User: A loop serine, held by the backbone of a nanobody's CDR3, marks this site on an excisionase-family DNA binding domain from Enterobacterales.

Target: MIETKERDDDLLTMKEVEKLVTLKKSTIYEMIKRKEFPSQHKIGVRAARWLRREINEWKQQRTAS

Starting nanobody: QWQLVESGGGLVQAGGSLRLSCTASGFTVSTVYMGWYRQTAGNEREWVAFITSSGRPVYADSVKGRFTISRDNAKNTVYLQMNSLKPEDTAVYYCAALSAFGPPELHWGQGTPVTVSS

Predicted structure:
């Protein structure tokens, strides 16, 4: 078993986010345009990532009640 | 209009400490992500830390255990406590604000220079 430590402060790529939320890239971009998806954080030249905590919190809000 | 003003930079010997401040106007710091970036000559800005709108800090590996980001909502101010400073921490430090949802957009301060002497 590969121990990939799941941390709330992990920075995720688009591919990782697609897997985590089970949505396609095009859907995620559409939601971003509508301000319905967490923003990316720039961490370098052309390097933008999401915070795992934000994605998980966003998922929980979508499934609440 | 969103404005960010950094302060607290200066000259410090290696092993020393500084606390940077970033006071925001035109918005409330608890409604956005706030972050610190730094830049050395000839290089791109490097992410150091950010604090989420809910108040959770995140750090670059190079500063974990030495730097602490915090927020004072009453003063609309974000801080970066820098301990155990090293010469490689020498840079101009910039405060940034990022909206939590939608397209990424960074709003920058003017920067505050930090020099760590050996």

How do they meet?

Expert: The structures and the effect of every mutation are computed, with nothing measured in a lab. Numbering runs sequentially along each chain, without an antibody scheme. The serine is target Ser39. Nearby, target His41 lies against binder Tyr33, Phe50 and Leu98. Each variant is built on and compared with the reference, the best design so far.

User: What does L98W do in CDR3?

Expert: It gives a better predicted binder and becomes the reference. Tryptophan rests on target His41 as leucine does, but its ring NH can also donate a hydrogen bond, and one forms to the backbone of target Gln40. Binder Arg56 also gains a salt bridge to target Asp9.

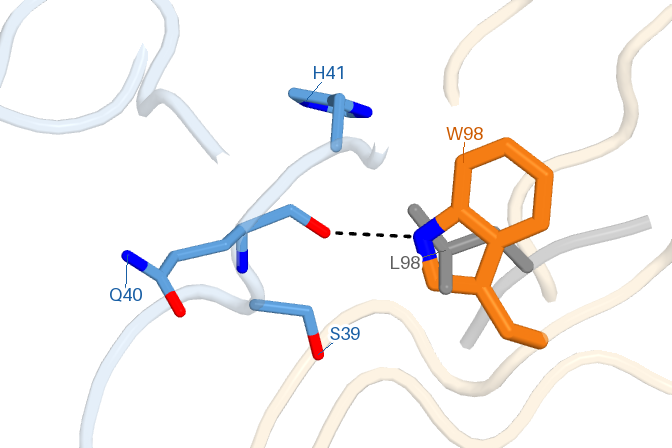
L98W beside target Ser39, Gln40 and His41, with the old side chain gray, the new one orange and target residues blue. Dashes in these pictures mark polar contacts in a single prediction; the description keeps to bonds found in a majority of the models.

User: And P104I, further along that loop?

Expert: The predicted effect is negative. Proline touches target Gln40 and Lys42, whereas isoleucine touches Gln40 and His41. The loop may also miss proline's rigidity.

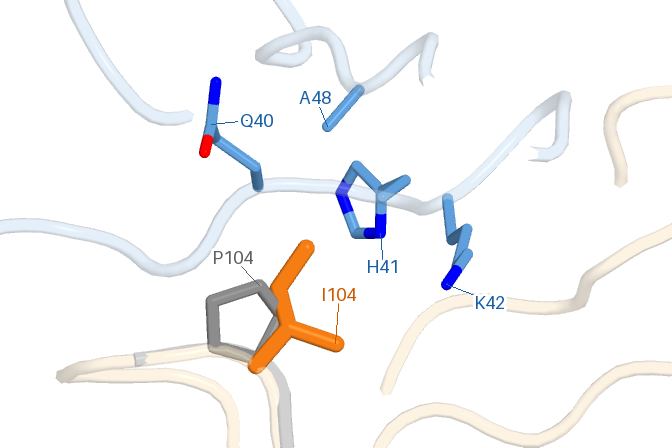
P104I with target Gln40, His41 and Lys42.

User: What about Y33N/W98A/G102F?

Expert: It is predicted to be strongly deleterious. In the reference, binder Tyr33 and Trp98 flank target His41, and binder Gly102 bonds through its backbone to target Phe37 and Ser39. The variant cannot be placed reliably, so its contacts are unknown and no single mutation takes the blame.

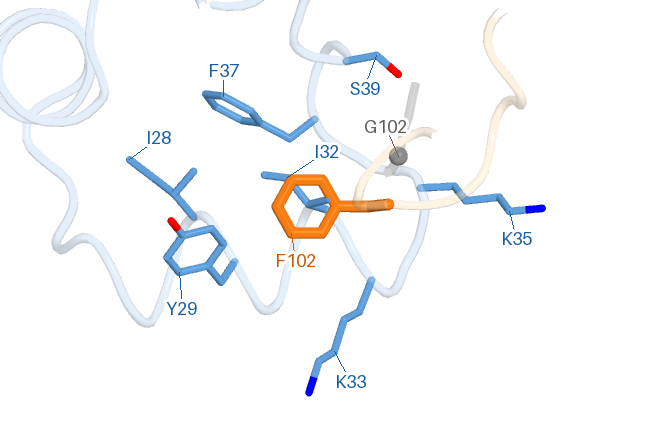
G102F laid onto the reference pose, near target Ile32, Lys35 and Phe37.

User: Does S99D change anything?

Expert: It is predicted to be neutral, so serine stays. Either residue bonds to target Ser39 through its backbone, which may explain the tolerance, although binder Ala100 loses a hydrogen bond to that serine.

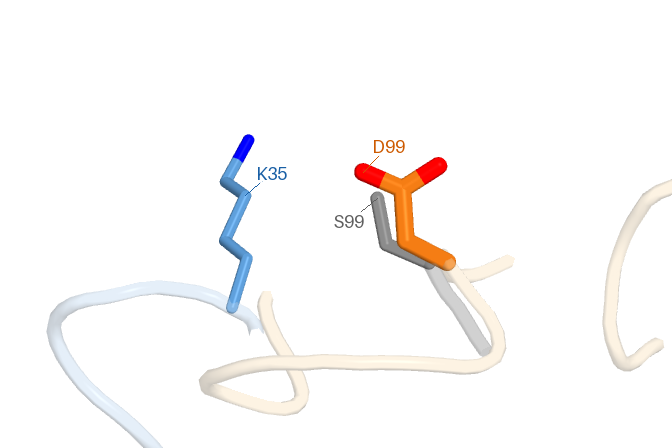
S99D with target Lys35.

User: How does R56Y in CDR2 fare?

Expert: The predicted effect is positive, and it is carried forward. Arginine pairs with target Asp9 but also lies against the like-charged target Arg53. Tyrosine gives up the salt bridge and nestles against target Asp9, Leu51 and Arg53, plausibly relieving repulsion while covering nonpolar surface. Binder Tyr33 also picks up contact with target Ser39.

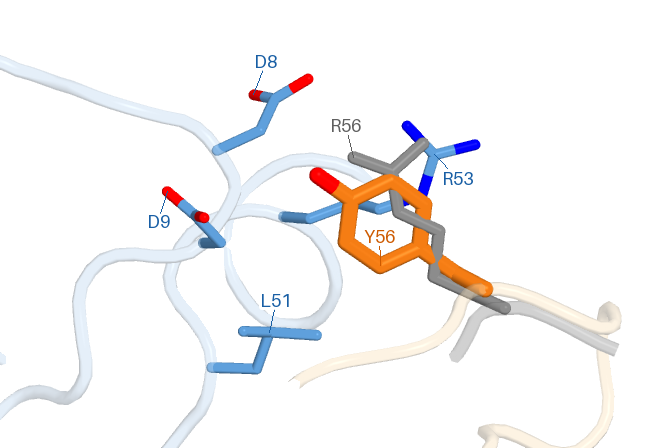
R56Y among target Asp9, Leu51 and Arg53.

User: What happens with A100K?

Expert: Predicted binding is about the same, and alanine stays. Lysine keeps the backbone bonds to target Ser39, which need no particular side chain, while binder Tyr56 loses touch with target Leu51.

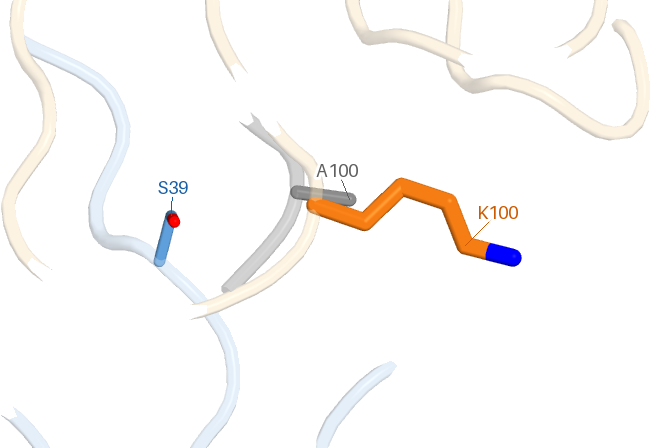
A100K beside target Ser39.

User: And S99L/G102R/P104Y?

Expert: This is a far poorer predicted binder, with no dependable bound arrangement. The original serine and glycine bond to target Ser39, and the proline meets target Gln40 and Lys42. Replacing both glycine and proline could reshape CDR3, but the effects cannot be separated.

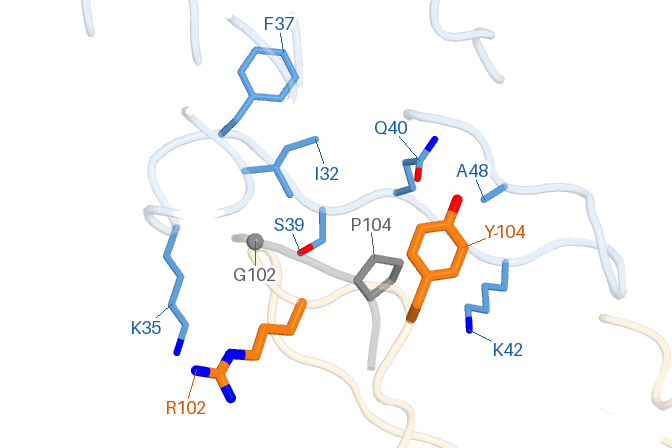
G102R/P104Y laid onto the reference pose, near target Phe37, Ser39, Gln40 and Lys42.

User: What does T52R do in CDR2?

Expert: Its predicted effect is strongly negative. Threonine simply rests against target Glu54. Arginine forms salt bridges with target Glu54 and Glu57 and touches Leu51, but also presses close to target Arg53. Binder Trp98 loses its bond to target Gln40, and binder Tyr33 and Tyr56 lose some packing. Repulsion and disturbed neighbours may outweigh the new salt bridges.

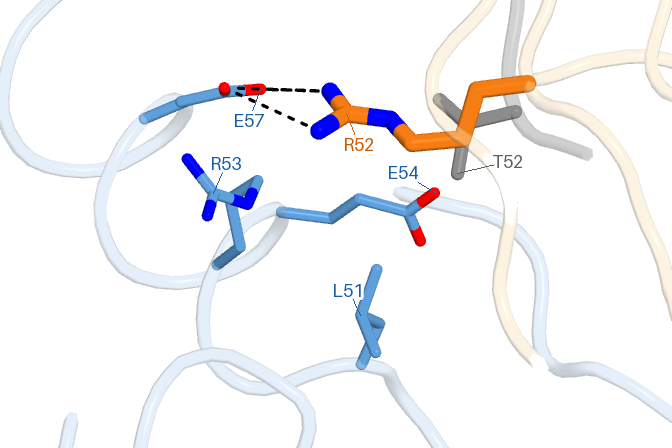
T52R with target Leu51, Arg53, Glu54 and Glu57.

User: How about Y33L/W98Y/G102A?

Expert: The combination is predicted to be highly deleterious. It alters binder residues that hydrogen-bond to target Glu54, Gln40, Phe37 and Ser39, and no trustworthy complex emerges to show what replaces those bonds. Like the other unplaced variants it lacks binder Gly102, which is suggestive but isolates nothing.

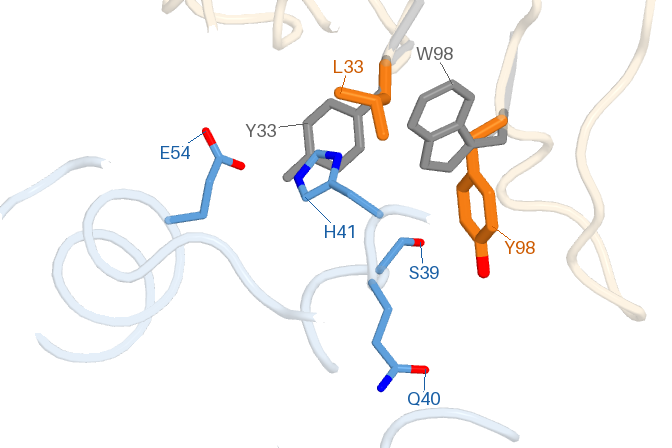
Y33L/W98Y laid onto the reference pose, near target Gln40, His41 and Glu54.

User: And Y33N/F101Y/P103V?

Expert: It is a far better predicted binder, and all three mutations enter the reference. Binder Tyr101 keeps phenylalanine's contacts with target Phe37 and Pro38 and also reaches Lys35. Binder Asn33 still touches target His41 but gives up Ser39 and Glu54. Valine only grazes target Ile32 and Ser39, where proline sits against Ile32.

Elsewhere, binder Trp98 gains a hydrogen bond to target His41, and binder Pro104 leaves target Lys42. The new bond or tyrosine's longer reach may help, but the credit belongs to the set.

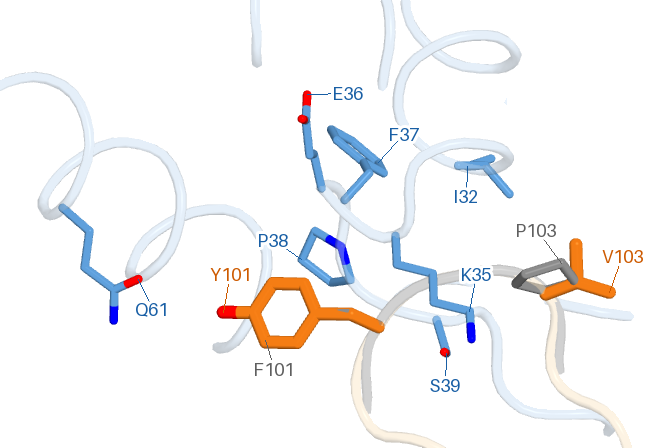
F101Y/P103V with target Ile32, Lys35, Phe37 and Pro38.

User: What does Y101G do?

Expert: The predicted effect is large and negative. Glycine retains the backbone bond to target Ser39 but loses the ring's packing against target Lys35, Phe37 and Pro38. That patch apparently needs a side chain over it.

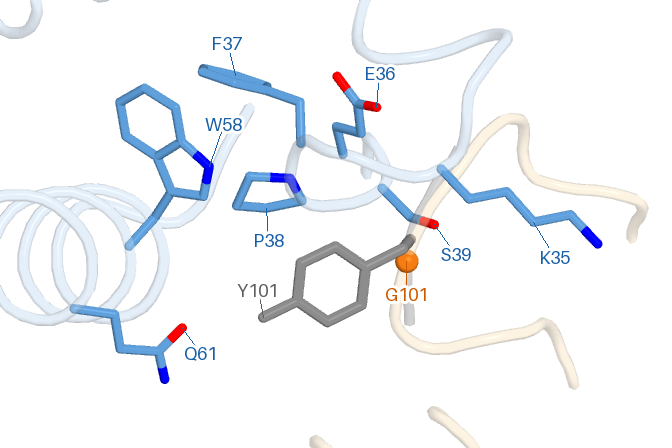
Y101G beside target Lys35, Phe37 and Pro38.

User: What about T52I/S53R/Y101G?

Expert: This too is a much poorer predicted binder. Isoleucine adds target Leu51 to threonine's contact with Glu54, and binder position 53 has no lasting contact before or after. Glycine merely brushes target Phe37 and Ser39, and binder Trp98 loses its bond to target Gln40. Given the previous variant, the missing ring could suffice to explain this.

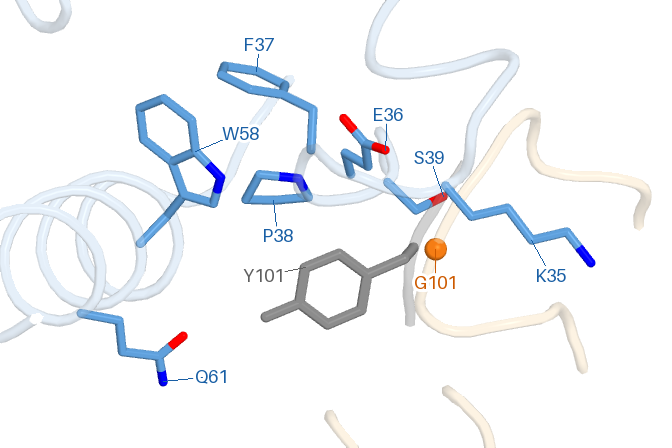
Y101G in this combination, with target Phe37, Pro38 and Ser39.

User: And G102Y alone?

Expert: It is predicted to be severely deleterious. Tyrosine gains packing and a hydrogen bond with target Lys35 and still bonds to Ser39, but glycine's backbone pairing with target Phe37 disappears. Glycine probably permits a close approach or bend that larger residues hinder.

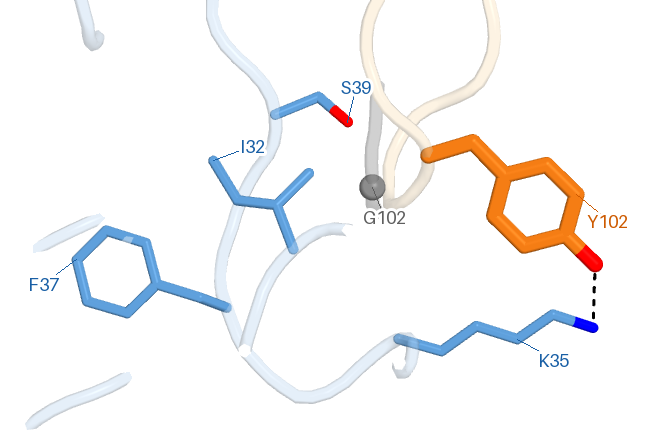
G102Y near target Lys35, Phe37 and Ser39.

User: How does A100S compare?

Expert: The predicted effect is neutral, and it is not kept. The backbone bonds to target Ser39 persist, and a new contact between binder Tyr101 and target Trp58 brings no evident gain.

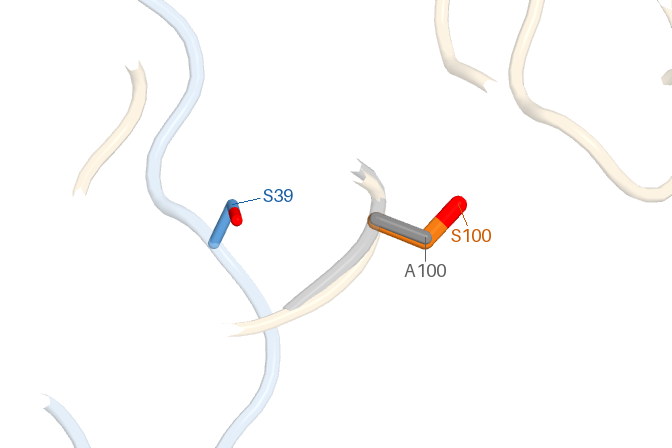
A100S beside target Ser39.

User: What about S99H?

Expert: It is neither a better nor a poorer predicted binder, so serine remains. Histidine preserves the backbone bond to target Ser39, though binder Tyr101 slips away from target Lys35.

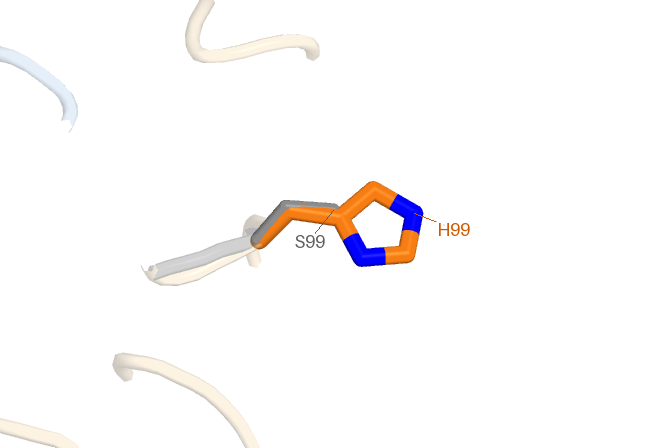
S99H, with no target residue near enough to draw.

User: And V103I?

Expert: This is predicted to be neutral, and valine stays. Both side chains only skim target Ile32 and Ser39, so the extra carbon seems to find nothing to fill.

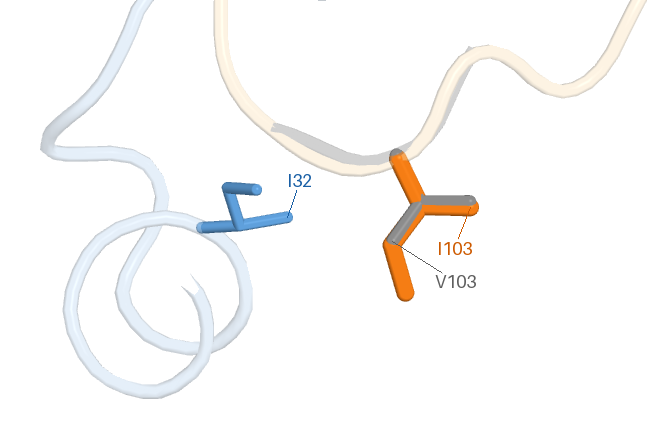
V103I beside target Ile32.

User: Which design comes out best overall?

Expert: The one carrying Y33N/R56Y/L98W/F101Y/P103V. It is a far better predicted binder than the start, with a confidently modelled interface.

Its sequence: QWQLVESGGGLVQAGGSLRLSCTASGFTVSTVNMGWYRQTAGNEREWVAFITSSGYPVYADSVKGRFTISRDNAKNTVYLQMNSLKPEDTAVYYCAAWSAYGVPELHWGQGTPVTVSS

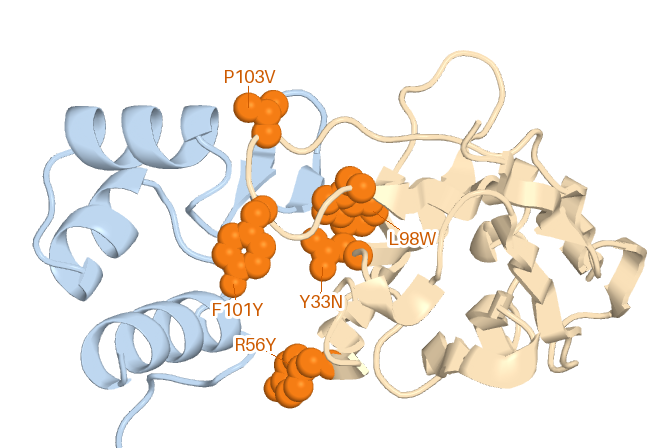
The whole final complex, target pale blue and binder pale orange, with side chains that differ from the start as orange spheres.

User: What does this target want from a binder?

Expert: The predictions favor a CDR3 whose backbone, from positions 99 to 102, bonds to target Ser39, supported by aromatic side chains. Binder Trp98 supplies packing and hydrogen bonding at target Gln40 and His41, and binder Tyr101 covers target Phe37 and Pro38, though its advantage over phenylalanine is not isolated. They also favor glycine at binder position 102, proline at 104, and an uncharged aromatic at 56, beside target Leu51 and Arg53.

Binder positions 99 and 100 tolerate the single mutations tried, position 103 takes valine or isoleucine, and Asn33 is supported only as part of a combination. Framework Trp47 and Phe50 cover target Leu11, but no variant tests them.

The predictions argue against stripping the ring from binder position 101, adding bulk at 102, or placing arginine at 52 or 56 near target Arg53, even when it forms a salt bridge.